# Designing a minibinder for a Burkholderiales heavy metal resistance protein

Target sequence: MHPSILFTALLSGPILVTAPSAALAQHAAHHPSVAPERATPYAGMQGRDIKALSPQQVADLREGKGMSLALAAELNGFPGPSHVLELADALGLSAEQRARTQQLLEQMKAQARTLGAEVIAAEGRLDALFKEHRVSRDNLLAATLQVANAQGQLRAAHLEYHLSMSELLTARQIAVYNQLRGY

Starting binder: DERERRLARLYRENSAVMSAKFTVSQAQNRAAASFIDLAAELDASPGSSEESRSSARRTHEATSAELQRVAAGLLREQDRVRERIRELRQ

In silico complex, binder last:
Amino acid sequence: MHPSILFTALLSGPILVTAPSAALAQHAAHHPSVAPERATPYAGMQGRDIKALSPQQVADLREGKGMSLALAAELNGFPGPSHVLELADALGLSAEQRARTQQLLEQMKAQARTLGAEVIAAEGRLDALFKEHRVSRDNLLAATLQVANAQGQLRAAHLEYHLSMSELLTARQIAVYNQLRGY
Amino acid sequence: DERERRLARLYRENSAVMSAKFTVSQAQNRAAASFIDLAAELDASPGSSEESRSSARRTHEATSAELQRVAAGLLREQDRVRERIRELRQ
């Protein structure tokens, strides 16, 4: 296990954007030779910029899409702001409830886009360690934990807005929501 | 209406706590990224010492612990706000 050295900025100072952007220009566009018929689940994926993320996953992360991250809340009686707003009339939302739901939806999307970019960056950093043959035991653990933390924070952000919706809606509104959604 | 005004204040307080938690999450992500970058740089340096590598790891662990303490405090604050909301909505 290689010990690693870290100099970390303290909490009170904003970690201004370190400029690792120059590393992005180092991606080589090496394409594999013609692959045979899809005999393995990974054939063809070696051409991706970040091998663990499909182009669609990258797009969804950048756009702050739900990506099924909040199903634990949605399918267990905790409605989310997007579908609540779509059903606002059928749920009988008051003007205040509607305005608050819109605010929650906008905040959720903004946070999800930022945290999605963090997931992409963390996966990209992990991929680069292998691509550049610079992986060690210490940096592998740190990079994989960063991916896990970024993914966890993105999921938690989606789930927390479902909690906020449950605090805004009445039990009757939640019951109607579940019925309309088929749950 | 007094109950509604109290609820509106509590909803705003909860939003503020959620924003603070988000800021701490971003700080945690930046701290981890900085550690990974520094570790890779020192691994690539032929002259780096074990003490330098150990010192960076200890600094990262201390920063991570500090950020975790701040996050835990925000979770406790959010729990208090959510409990007050639940009490008013009964």

All structures and binding effects here are computed, and only experiments could confirm them.

## Asp43His/Ala44Ser

On binder helix 1, Asp43 hydrogen-bonds to target Ser136, while Ala44 has no stable partner. Should we prioritize this candidate?

Result: Yes, predicted binding rises, and it becomes the template, the design we mutate next. The binder shifts, and Ser44 grazes target Arg134. His43 rests against target Arg134 and Ser136 and hydrogen-bonds to the Val135 backbone, suggesting a better fit to this loop.

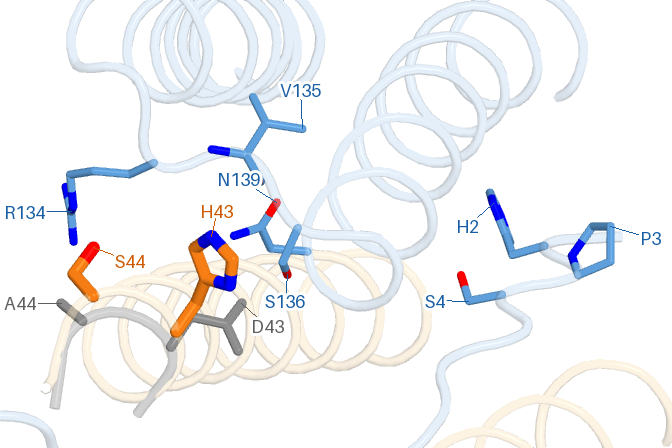
Asp43His/Ala44Ser near target Arg134, Val135 and Ser136, with old side chains gray, new ones orange and target residues blue. Dashes in these pictures mark polar contacts in a single prediction; the text goes by what most predictions agree on, which may be fewer bonds.

## His43Val/Ile85Asn

His43 holds that target loop, while Ile85, on helix 2, brushes target Glu167. Is this candidate better, worse or the same?

Result: Far worse in prediction. No reliable pose emerges, so contacts cannot explain it, though valine lacks histidine's hydrogen-bonding side chain.

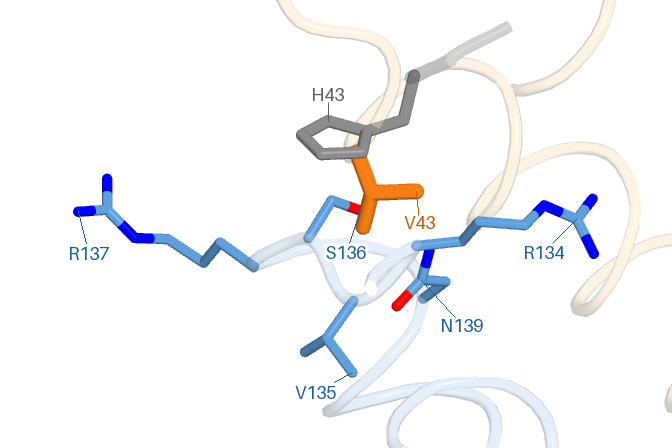
His43Val laid onto the template's pose, near target Arg134, Val135 and Ser136.

## Arg82Glu/Arg86Met

On helix 2, Arg82 forms salt bridges with target Glu160 and Glu167; Arg86 has no lasting contact. Is binding gained or reduced?

Result: Predicted binding is reduced. The pose shifts, with Glu82 against target Glu167 and Met86 just reaching it. Repulsion probably replaces attraction at this acidic patch.

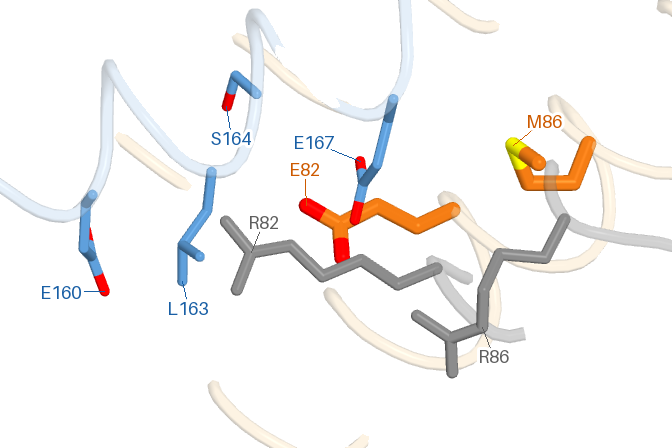
Arg82Glu/Arg86Met near target Glu160 and Glu167.

## Ser15Thr/Arg89Lys

Ser15, on helix 1, hydrogen-bonds to target Arg100; Arg89, ending helix 2, bonds to the target backbone from Glu167 to Leu169. Does complementarity improve?

Result: Yes, modelled binding improves, making this the template. Thr15 skims target Leu104 and Gln107, Lys89 keeps the Glu167 and Leu169 bonds, and binder Ser44 gains a hydrogen bond to target Arg134. These changes offer no clear cause.

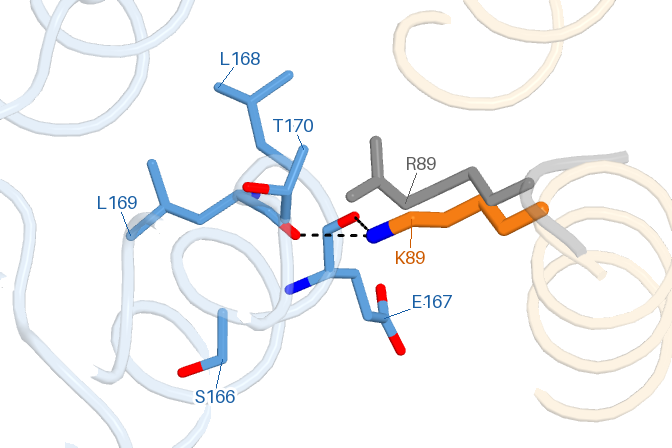
Arg89Lys near target Glu167, Leu168 and Leu169.

## Asn29His/Lys89Tyr

Asn29, midway along helix 1, touches target Glu118 and hydrogen-bonds to Gln153 and, through its backbone, Gln146. Lys89 holds the target backbone. Where does this candidate land?

Result: Far below the template in predicted binding. Its placement is uncertain, but either ring may be too bulky for its polar site.

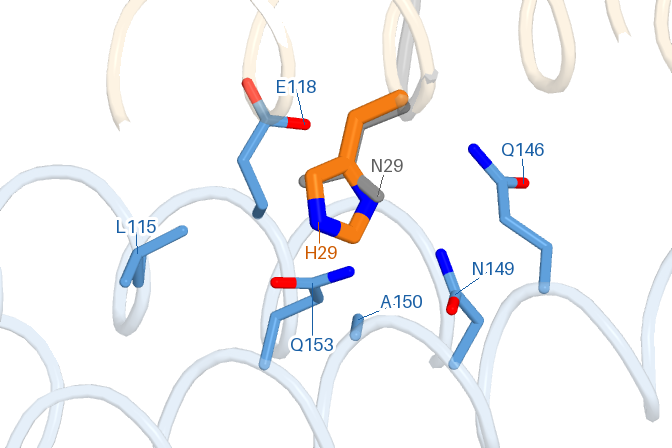
Asn29His near target Glu118, Gln146 and Gln153.

## Ser19Gln/Gln26Leu

On helix 1, Ser19 hydrogen-bonds to target Gln107, and Gln26 grazes target Thr114. Should we prioritize these mutations?

Result: Yes, predicted binding rises sharply, and both enter the template. Gln19 hydrogen-bonds to target Gln111, while Leu26 lies against target Thr114 and Glu118. That glutamate also gains a hydrogen bond from binder Asn29 and a salt bridge from binder Arg30. Longer reach and nonpolar packing may both contribute.

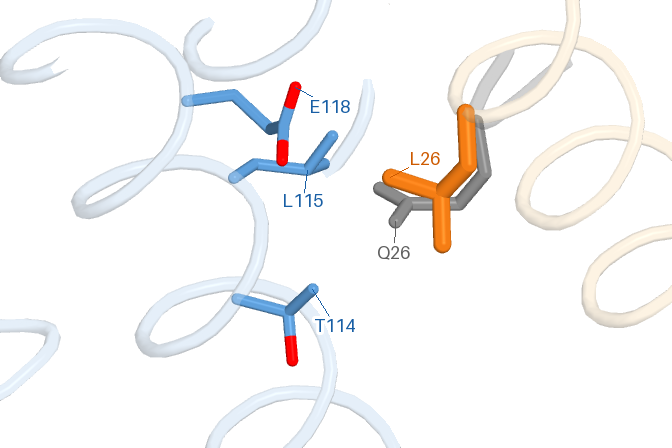
Gln26Leu near target Thr114, Leu115 and Glu118.

## Glu4Arg/Arg30Gln

Glu4, early in helix 1, lacks a stable partner, while Arg30 pairs with target Glu118. Is this candidate better, worse or the same?

Result: About the same in prediction, so the template stays. Arg4 brushes target Glu96, and Gln30 loses the salt bridge, which appears dispensable or compensated.

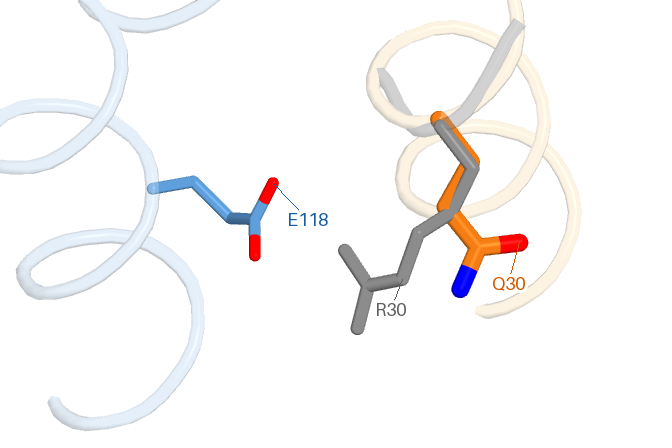
Arg30Gln near target Glu118.

## Ala8Arg/Ser25Ala

On helix 1, Ala8 skims target Glu96 and Arg100, and Ser25 sits against target Gln153. Is binding gained or reduced?

Result: Computed binding is greatly reduced. Arg8 forms a salt bridge with target Glu96 and Ala25 keeps its contact, but binder Asn29 loses its bond to target Glu118. A new charge pair may not repay disturbance at the center.

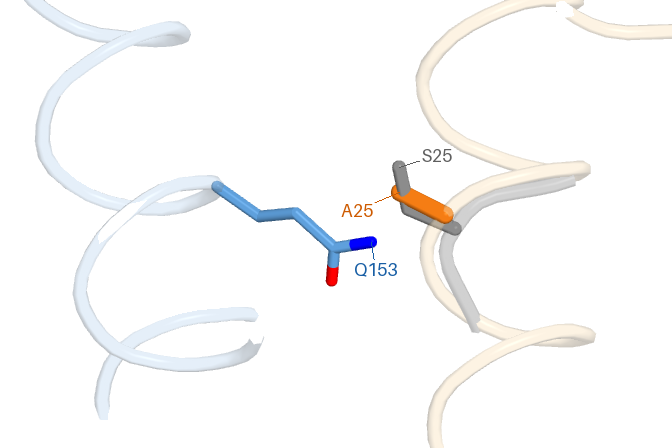
Ser25Ala near target Gln153.

## Arg57Leu/Arg82Lys

On helix 2, Arg57 pairs with target Asp138, and Arg82 with target Glu160 and Glu167. Does complementarity improve?

Result: No, predicted binding worsens greatly. Leu57 loses contact, and Lys82 retains only target Glu167. The lost salt bridges are a likely cause.

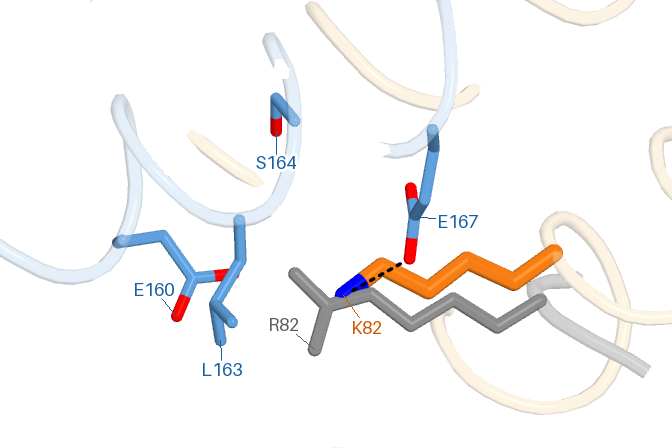
Arg82Lys near target Glu160 and Glu167.

## Ala8Arg/Ser25Leu

The template still has Ala8 near target Glu96 and Arg100, and Ser25 against target Gln153. Where does this pairing land?

Result: Far below the template in modelled binding. Arg8 only grazes target Glu96, Leu25 keeps its contact, and binder Met18 leaves target Glu160 and Ser164. Arg8 is suspect, but both candidates carrying it also remove the Ser25 hydroxyl.

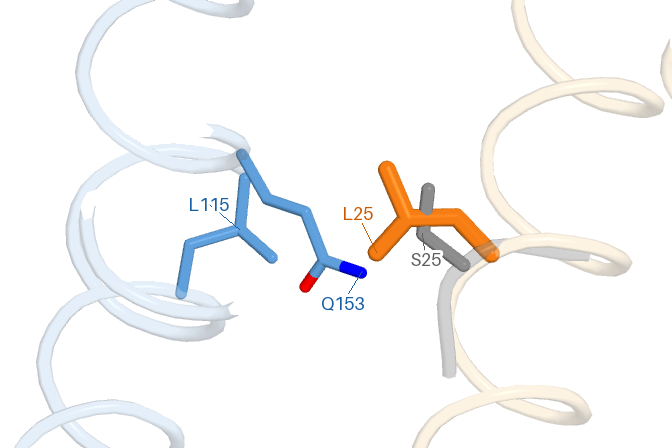
Ser25Leu near target Leu115 and Gln153.

## Phe22Asn/Arg57Lys

Phe22, on helix 1, covers target Gln111, Thr114 and Leu115, while Arg57 pairs with target Asp138. Should we prioritize this candidate?

Result: No, expected binding falls steeply. The binder shifts, Asn22 meets only target Gln111, and Lys57 loses the salt bridge. Both replacements may be too small for their sites.

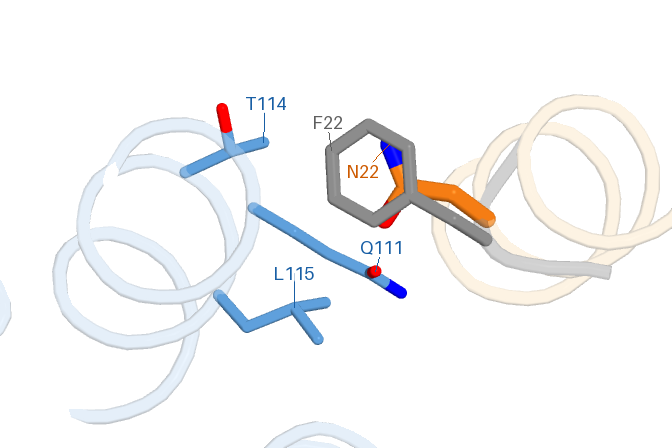
Phe22Asn near target Gln111, Thr114 and Leu115.

## Thr15Asp/Ala40Asp

On helix 1, Thr15 lightly touches target Leu104 and Gln107, and Ala40 brushes target Leu129, Arg134 and Asn139. Are aspartates better, worse or the same?

Result: Worse for predicted binding, although Asp15 pairs with target Arg100 and Asp40 with target Arg134. Binder Gln19 loses its hydrogen bond and binder His43 its contact with that Arg134, perhaps outweighing the gains.

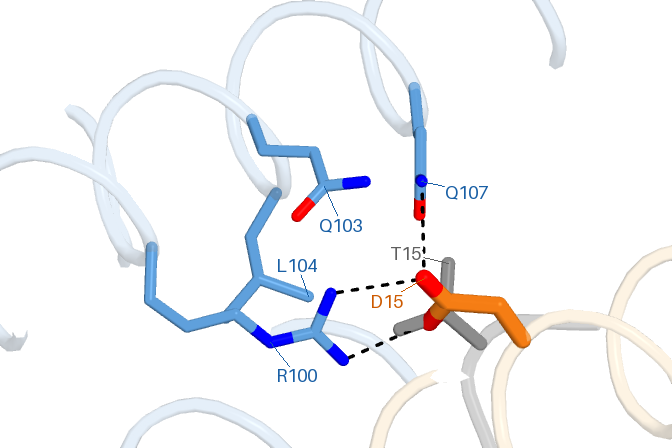
Thr15Asp near target Arg100 and Gln107.

## Glu4Asp/Ala8Asp

Glu4 has no lasting contact, and Ala8 borders target Glu96 and Arg100. Is binding gained or reduced?

Result: Neither; predicted binding is about unchanged, and the template stays. Asp4 remains unpaired, while Asp8's salt bridge with target Arg100 may be offset by repulsion from target Glu96.

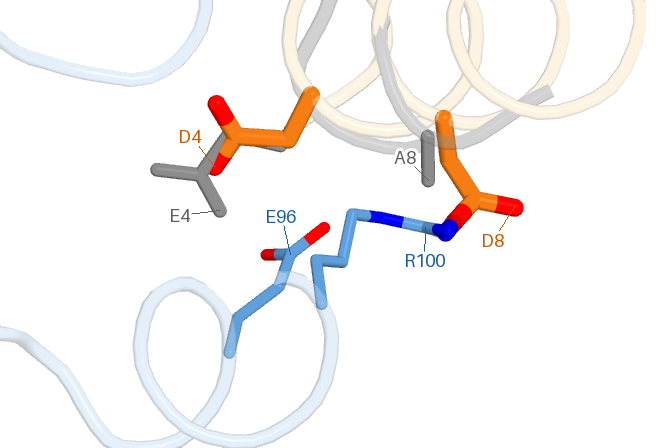
Glu4Asp/Ala8Asp near target Glu96 and Arg100.

## Arg82Lys/Lys89Arg

Arg82 spans target Glu160 and Glu167, and Lys89 bonds to the latter's backbone. Does swapping them improve complementarity?

Result: No, computed binding worsens markedly. Arg89 adds a bond to the target Leu168 backbone, but Lys82 again misses target Glu160. Arginine's broad charged group probably spans the two acids better than lysine's amine.

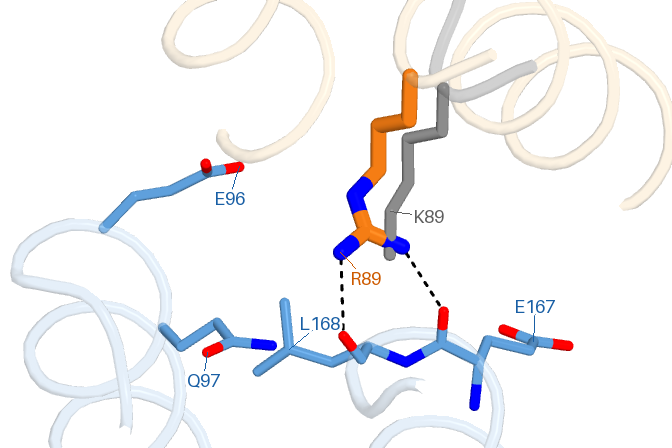
Lys89Arg near target Glu167 and Leu168, with the old binder laid onto the new pose.

## Ala8Glu/Ala27Pro

Ala8 grazes target Glu96 and Arg100, while Ala27 sits mid-helix without a target partner. Where does this candidate land?

Result: Far below the template in predicted binding. Neither new residue holds the target, and binder Phe22 slips from target Thr114 toward Ala156 and Ala157. Proline, lacking a backbone amide hydrogen, plausibly distorts helix 1.

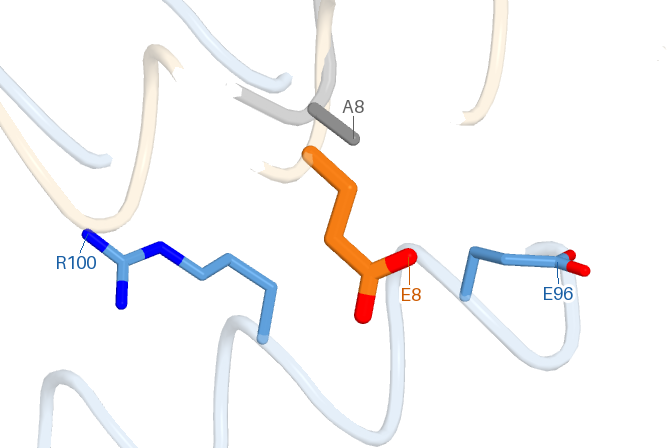
Ala8Glu near target Glu96 and Arg100.

## Arg12Asp/Val17Ile

Neither Arg12 nor Val17, both on helix 1, contacts the target consistently. Should we prioritize this candidate?

Result: Yes, predicted binding rises, and it becomes the template. Asp12 forms a salt bridge with target Arg100, which also bonds to the backbone of binder Ala8. Charge matching probably helps, though Ile17, still without contact, could contribute by favoring the helix.

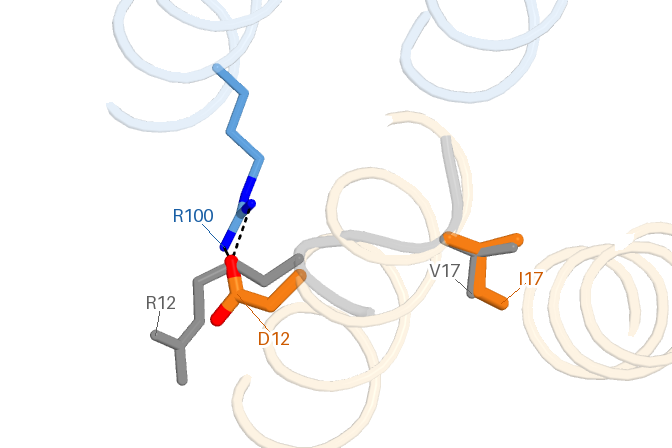
Arg12Asp/Val17Ile with target Arg100.

## Asp12Phe/Phe22Arg

Asp12 pairs with target Arg100, and Phe22 covers target Gln111, Thr114 and Leu115. Is this candidate better, worse or the same?

Result: Far worse in prediction. The pose shifts, Phe12 finds no partner, and Arg22 touches only target Gln111. Losing the salt bridge and the aromatic packing may both matter.

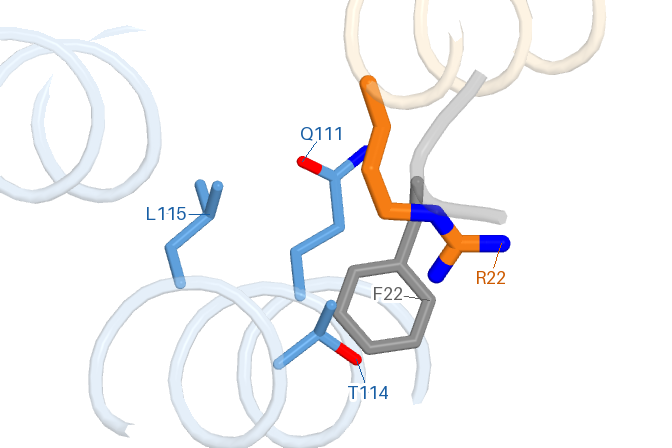
Phe22Arg near target Gln111, Thr114 and Leu115.

## What does this target want?

The best design carries Arg12Asp/Ser15Thr/Val17Ile/Ser19Gln/Gln26Leu/Asp43His/Ala44Ser/Arg89Lys and is predicted to bind far better than the start.

Final binder: DERERRLARLYDENTAIMQAKFTVSLAQNRAAASFIDLAAELHSSPGSSEESRSSARRTHEATSAELQRVAAGLLREQDRVRERIRELKQ

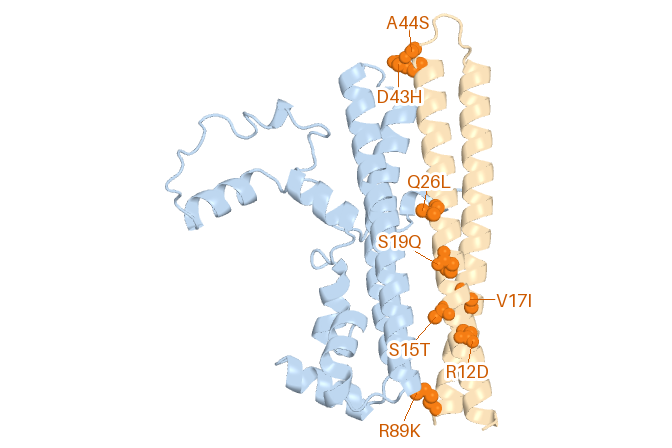
The final complex, with the target pale blue, the binder pale orange and mutated side chains as orange spheres.

Along binder helix 1, the predictions favor nonpolar packing: Met18 on target Glu160 and Tyr161, aromatic Phe22 and Leu26 around target Thr114, and Phe35 and Ile36 around target Ala142. They favor hydrogen-bonding side chains at binder 19, 29, 43 and 89, meeting target Gln111, Gln153, the Val135 loop and the Glu167 backbone, respectively.

Favored designs also match charges: binder Asp12 and Asp37 face target Arg100 and Arg125, while binder Lys21, Arg57 and Arg82 face target Glu160, Asp138 and the Glu160–Glu167 pair.

Because the mutations come in pairs, individual effects remain inferences. Still, the predictions favor keeping binder Phe22, Ser25, Asn29 and His43, and avoiding lysine at 57 or 82, an acid at 82, arginine at 8, proline within helix 1, and new salt bridges that cost established contacts.